The target was a bacterial N-acetylmuramoyl-L-alanine amidase, an enzyme that cleaves cell wall peptidoglycan. Its site combined a largely hydrophobic helical surface with neighboring strands and loops, and the binder was a 64-residue miniprotein.

Target sequence: MFVSLHCNHSDNPEASGIEVYSSKKQGEYSKESVFIGYQIEKVFCETIGYQSRGVKFANFQVLRETVEYCTSILLELGFLSNWDEGSYILDNNNIERIALSILISIKKSIKL

Starting binder sequence: MSDEDRAILREALREIRASLRELVRKNREVRAAGAKPSGDADDDDPPPPGVYRMPSAQVHLPPL

The predicted pose of the binder on its target:
């Protein structure tokens, strides 16, 4: 499984929420990638309080290059330009909770 | 849950944690530099006007 971790930045400081991208290129792993995307947004909303911005499709090189081989998503962990989200994301004390939220979402999707 | 399943999840958590630390480090450096990143939009899908994608970190997980 491939996950590209990113943050957003907006000229609008009120912009907020988590986004997940799956590849526009369809393949064997496309449905699982979308399903994991929705689980991530649900878990982050329920456990941390993120606003969900939905699962989207994009032709990003990192997803285009990996979608043929495994489940592939790009995760935007919120907006660094938003004071609350930026303060949360960039605080090393929150890394464990964020990492666990990602892992829980993946585990729910693959039913280990 | 088997001991092997626990080991796979523990390794996955370790990889995710490490990549999040790298993500935080990169983004703190960009913020401290005061640089507004040029869009790292892939060829075909630029971000909306006034939105920018920040430096990334990648996670490669074993089959779960």
């Amino acid at each position: 499984m491939f996950v590209s971790l990113h943050c957003n930045h907006s000229d609008n400081p009120e912009a907020s929420g988590i986004e997940v991208y799956s590849s526009k290129k369809q393949g064997e792993y496309s449905k699982e990638s979308v399903f994991i995307g929705y689980q991530i947004e649900k878990v982050f909303c329920e456990t941390i309080g993120y606003q969900s911005r939905g699962v989207k499709f994009a032709n990003f090189q990192v997803l285009r290059e990996t979608v043929e081989y495994c489940t592939s998503i790009l995760l935007e962990l919120g907006f660094l330009s938003n004071w609350d989200e930026g303060s949360y994301i960039l605080d090393n004390n929150n890394i464990e909770r964020i990492a666990l939220s990602i892992l829980i979402s993946i585990k729910k999707s693959i039913k280990l | 849950m088997s001991d092997e399943d626990r080991a796979i999840l523990r390794e996955a958590l370790r990889e995710i944690r490490a990549s999040l630390r790298e993500l935080v480090r990169k983004n703190r450096e960009v913020r401290a530099a005061g640089a507004k990143p040029s869009g790292d939009a892939d060829d075909d899908d630029p971000p909306p006007p006034g939105v920018y994608r920040m430096p990334s970190a990648q996670v490669h997980l074993p089959p779960l």

The binder's helix laid L13, I16 and L20 against the target helix bearing A99, I102 and L103. An acidic binder loop reached target K24 and N59, and two short binder strands made backbone hydrogen bonds along the target from M1 to H9. All structures and binding outcomes here were computed, and none was tested by experiment. Each mutant was compared with the parent sequence, the best design up to that point.

The first mutant, K36N with Y52D, was predicted to bind about as well as the starting design, which remained the parent sequence. Position 36 had no steady contact in either form. Aspartate at 52 lost the tyrosine's packing against target H9 and D11 and its backbone bond to H9, and the binder shifted. The contacts did not explain why this cost so little.

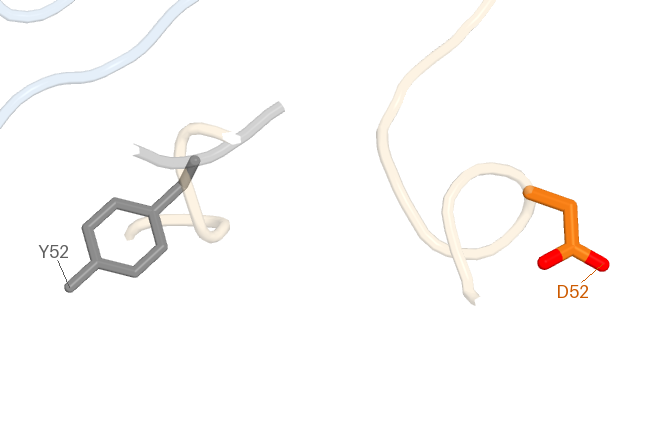
Y52D, with the old binder laid onto the new pose, the old side chain gray and the new orange; target residues, otherwise blue, are too distant to be drawn. Dashes in these pictures mark polar contacts in a single prediction; the text goes by what most predictions agree on, which may be fewer bonds.

With I16Q and L61M, predicted affinity fell sharply. Glutamine at 16 still met target A99 and I102 but lost L103, while methionine at 61 kept its hold on target M1 and added I106. A polar amide in a hydrophobic patch was the likelier cause, although neither change was tested alone.

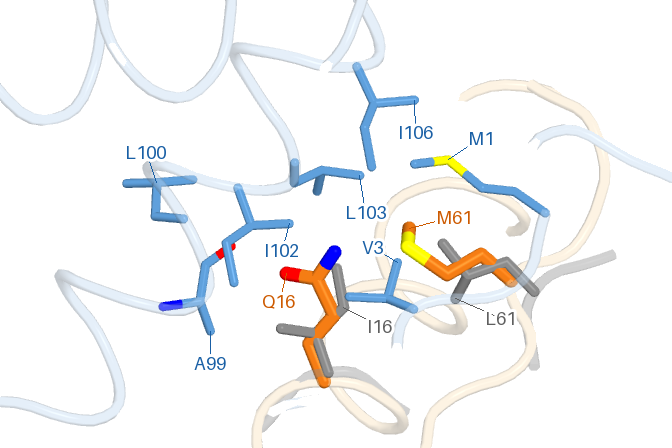
I16Q and L61M beside target M1, A99, I102, L103 and I106.

The mutant carrying L23E and P55I was far less likely to bind, by the model. L23 had rested against target L5, H6 and C7, whereas P55 only grazed L5. The mutant could not be placed reliably, so its contacts were unknown. Burying a charge at 23 may have been costly, but replacing proline could also have altered the loop.

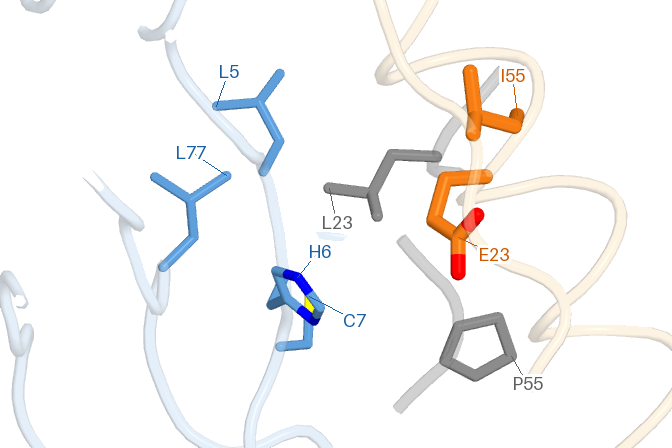
L23E and P55I, laid onto the earlier pose, near target L5, H6, C7 and L77.

D44V and L61N left predicted affinity essentially unchanged. Valine stayed against target N59 without the aspartate's hydrogen bond. Asparagine gave up the leucine's packing with target M1 but preserved the backbone bond, suggesting that a hydrophobic side chain at 61 was dispensable.

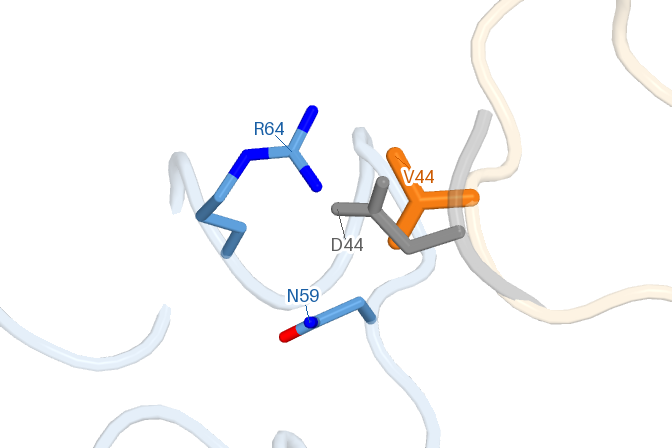
D44V beside target N59 and R64.

For L9I with S56D, the calculation showed no preference over the parent sequence. Isoleucine retained target K107 but lost L112, and aspartate remained against target H6 while adding a hydrogen bond to S4. Such a bond need not bring a net gain, since polar groups must give up water to form it.

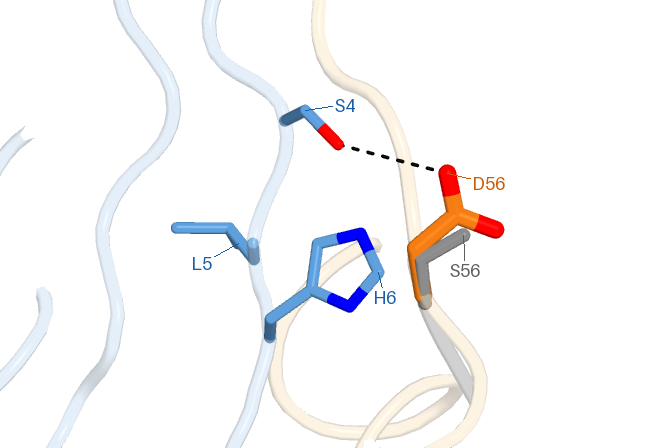
S56D beside target S4, L5 and H6.

Y52R and Q58I gave a mutant expected to bind much as before. Arginine lost the tyrosine's contacts with target H9 and D11, while isoleucine lay against target F2 as glutamine had. Both charges had now been tolerated at 52, so the aromatic ring probably contributed little.

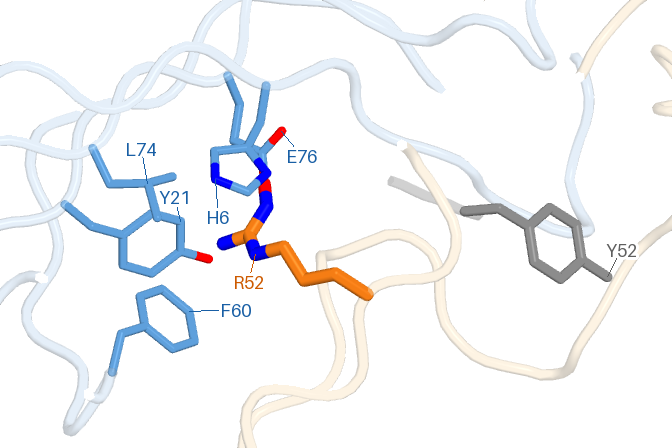
Y52R, with the old binder laid onto the new pose, near target H6, Y21, F60 and E76.

The mutant combining R31L and S56A was predicted to bind better and became the parent sequence. Arginine at 31, in the helix, had leaned on target L90, whereas leucine met L80. Alanine at 56 touched target H6 as serine had. Leucine may have suited its hydrophobic surroundings better than a charged residue, but the gain could not be assigned to either change.

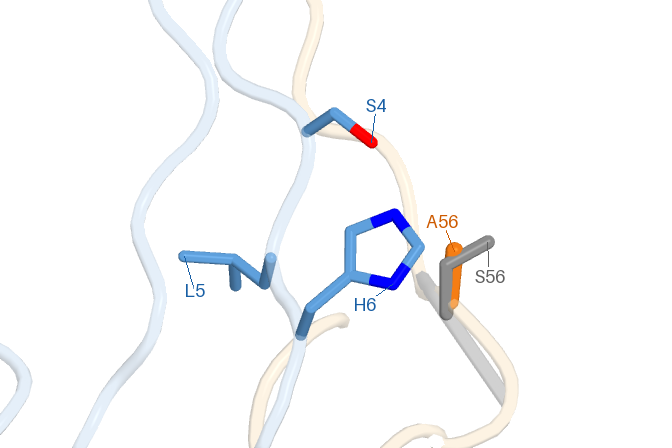
S56A beside target S4, L5 and H6.

S19D with R53Q was disfavored by the calculation. Position 19 only brushed target L5 in either form. Binder R53 had rested on target F60 and formed a salt bridge with E76, whereas glutamine met H6 and offered E76 a neutral hydrogen bond. The lost ion pair may have mattered, as may the new charge near L5.

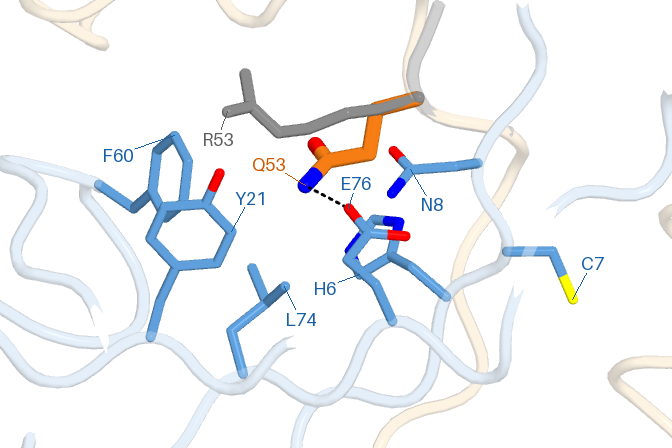
R53Q beside target H6, F60 and E76.

After L9I and L13F, predicted affinity held steady. Position 9 stayed on target K107, and phenylalanine covered the same target A99, L100 and L103 as leucine. This patch apparently accepted a larger hydrophobic group without rewarding it.

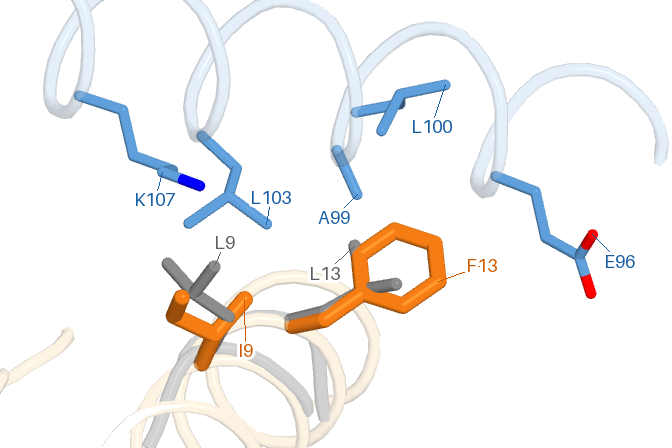
L13F and L9I beside target A99, L100, L103 and K107.

The mutant with R53K and L61T was expected to be a weaker binder. Lysine stayed on target F60 but lost the salt bridge to E76, while threonine kept the backbone bond to target M1. Since polar asparagine had been tolerated at 61, the lysine, shorter than arginine, was the more plausible cause.

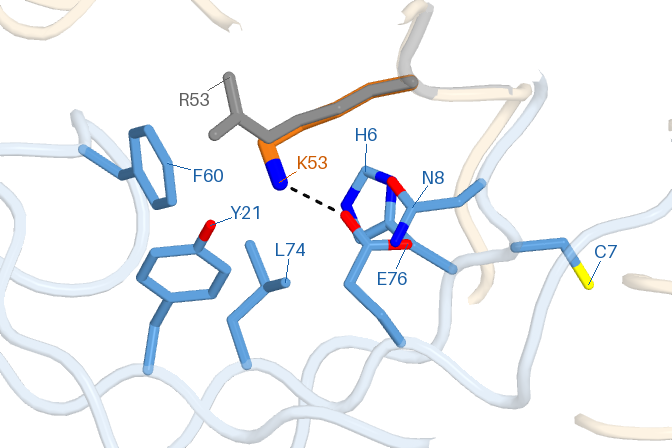
R53K beside target H6, F60 and E76.

V51T and A56G made no appreciable difference to predicted binding. Threonine, like valine, only skimmed target N8, H9, S10 and F79, and glycine gave up most of the contact with target H6. Binder L31 also left target L80, so neither of those two contacts seemed essential.

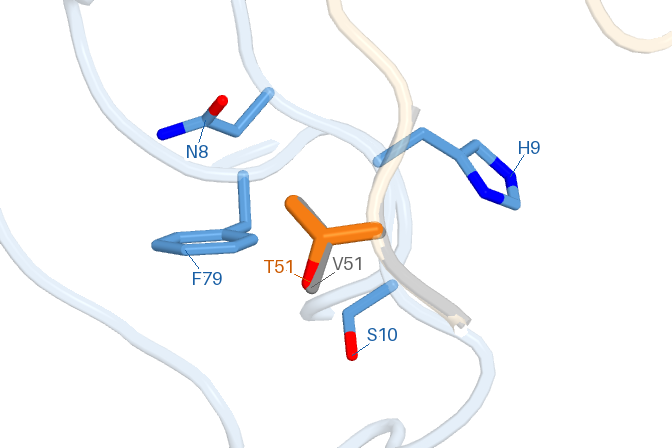
V51T beside target N8, H9, S10 and F79.

Q58E with H60F was about as likely to bind as the parent sequence, by the model. Both positions still lay against target F2, and glutamate also reached S4. This face of the strand appeared tolerant of quite different side chains.

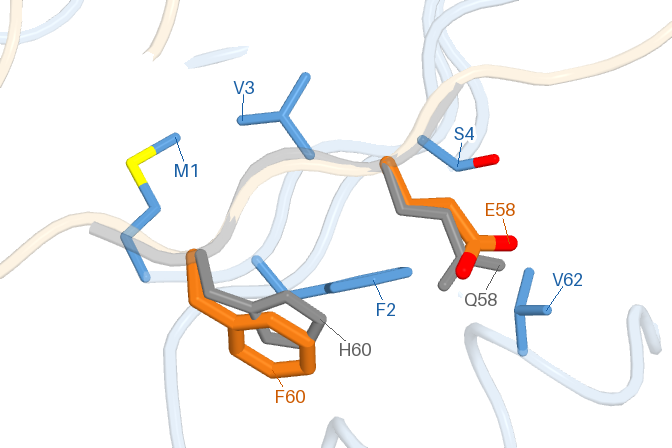
Q58E and H60F beside target F2, V3 and S4.

With V51Q and P63N, predicted affinity rose, and both changes entered the parent sequence. Where valine had scarcely reached the target, the longer glutamine hydrogen-bonded to N8 and rested on F79. Position 63 had no steady contact before or after. The acidic loop also exchanged some contacts, with binder D43 gaining a salt bridge to target R64. Glutamine was the likelier source of the gain, though it was not tested alone.

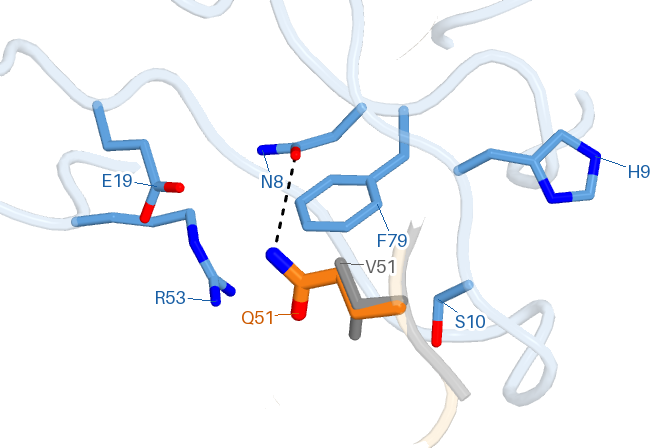
V51Q beside target N8, H9, S10 and F79.

The mutant bearing L23F and L61E was predicted to bind far worse. Phenylalanine kept target L5 and H6 and added C7, but glutamate lost both the packing and the backbone bond with target M1, and the binder shifted. Crowding at 23, release of the strand's end, or both could have been responsible.

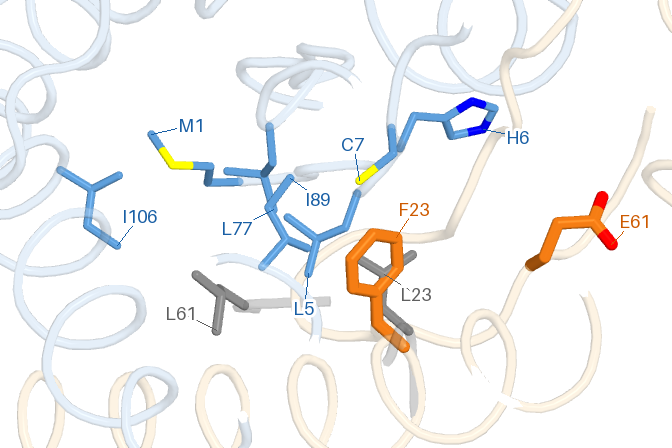
L23F and L61E beside target M1, L5, H6 and C7.

G50A and R53L left predicted affinity about level. Alanine lost the backbone bond to target D11, and leucine lost the arginine's contacts with target F60 and E76. The contacts did not explain this tolerance, although binder R53 no longer formed a salt bridge in this parent sequence and may have had less to lose.

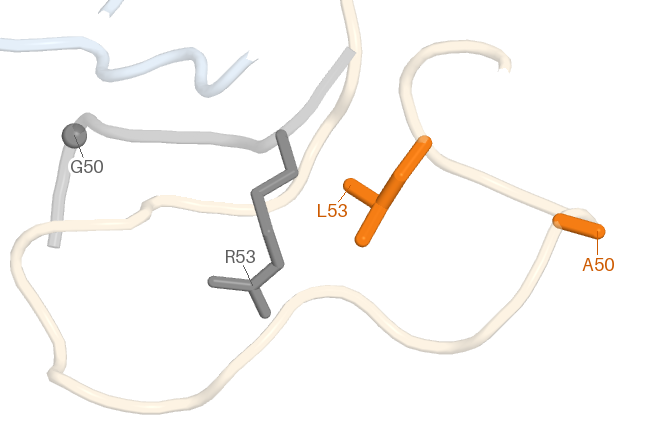
R53L and G50A, with the old binder laid onto the new pose and no target residue close enough to be drawn.

L13I with L61G was predicted to bind worse. Isoleucine preserved the contacts with target A99, L100 and L103, whereas glycine lost all steady contact with target M1, including the backbone bond. Flexible glycine may have let the end of the strand fray.

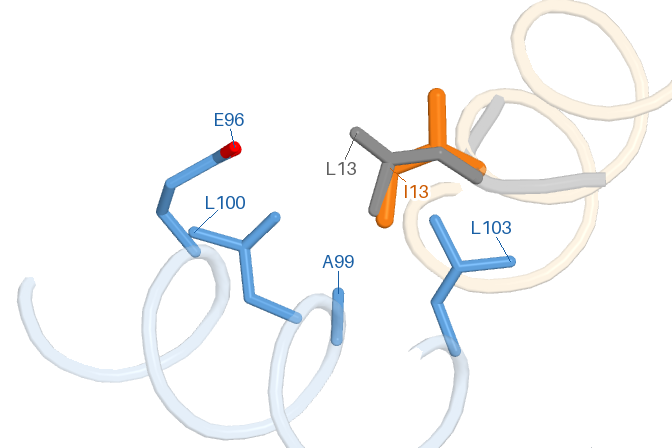
L13I beside target E96, A99, L100 and L103.

The binder changes M1N and I16L were neither favored nor disfavored by the calculation. The first removed only a faint touch on target K107. Leucine at 16 kept target A99, I102 and L103, consistent with a need for hydrophobic character more than for one exact shape.

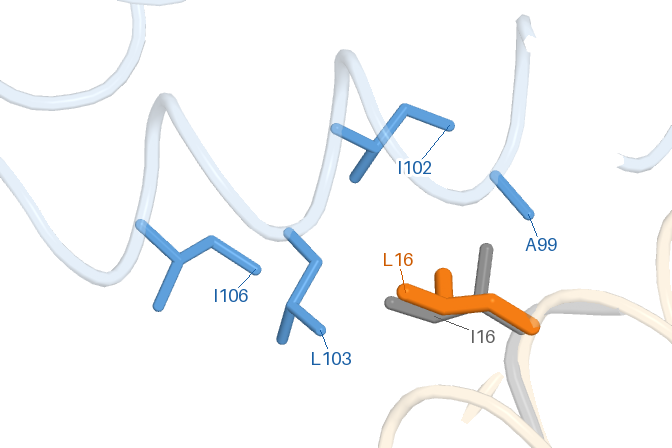
I16L beside target A99, I102, L103 and I106.

V24P and P55A gave what was expected to be a much weaker binder. Position 24 still met target L90 and position 55 still grazed target L5 and H6, though binder L23 lost H6 and binder V59 lost V3. These modest differences hardly explained the outcome. Proline, which lacks a backbone amide hydrogen, may have disrupted the helix, and its removal at 55 may have loosened the link between the strands.

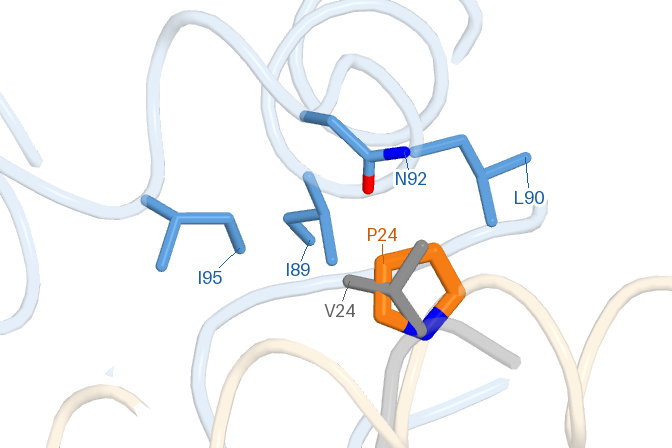
V24P beside target I89, L90, N92 and I95.

The best design carried R31L, V51Q, S56A and P63N. It had a confidently modelled interface and was predicted to bind far better than the starting design.

Final binder sequence: MSDEDRAILREALREIRASLRELVRKNREVLAAGAKPSGDADDDDPPPPGQYRMPAAQVHLPNL

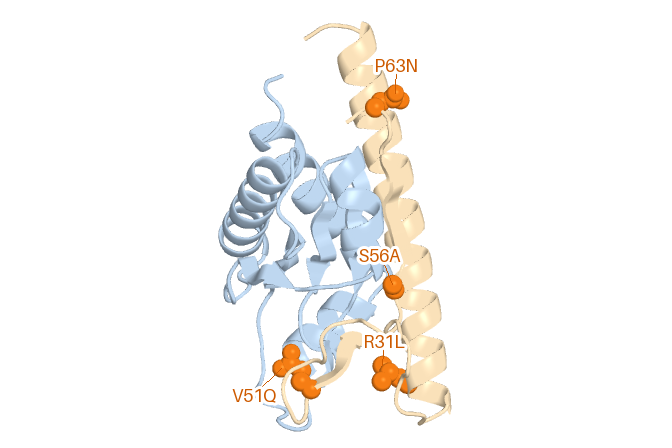
The final complex, with the target pale blue, the binder pale orange and the side chains that differ from the start as orange spheres.

The predictions favored a binder with a hydrophobic helical face and strands paired to the target's backbone. On the helix, L13, I16 and L20 covered the target surface from I95 to L103, and L23 met target L5 and H6. Phenylalanine was accepted at 13 and leucine at 16, while L20 was never varied. Along the strands, backbone bonds from M54, A57, V59 and L61 held the pairing, and the side chains at 52, 58 and 60 were replaceable. The favored combinations placed leucine at 31 with alanine at 56, and asparagine at 63 with a glutamine at 51 long enough to reach target N8 and F79. Arginine at 53 appeared preferable to lysine or glutamine while it formed a salt bridge with target E76, although leucine was later tolerated.

The calculations argued against a polar residue at 16, a charge or bulky ring at 23, proline within the helix, replacement of P55, and residues at 61 that released the backbone bond to target M1. Because every mutant carried two changes, each of these cautions remained an inference.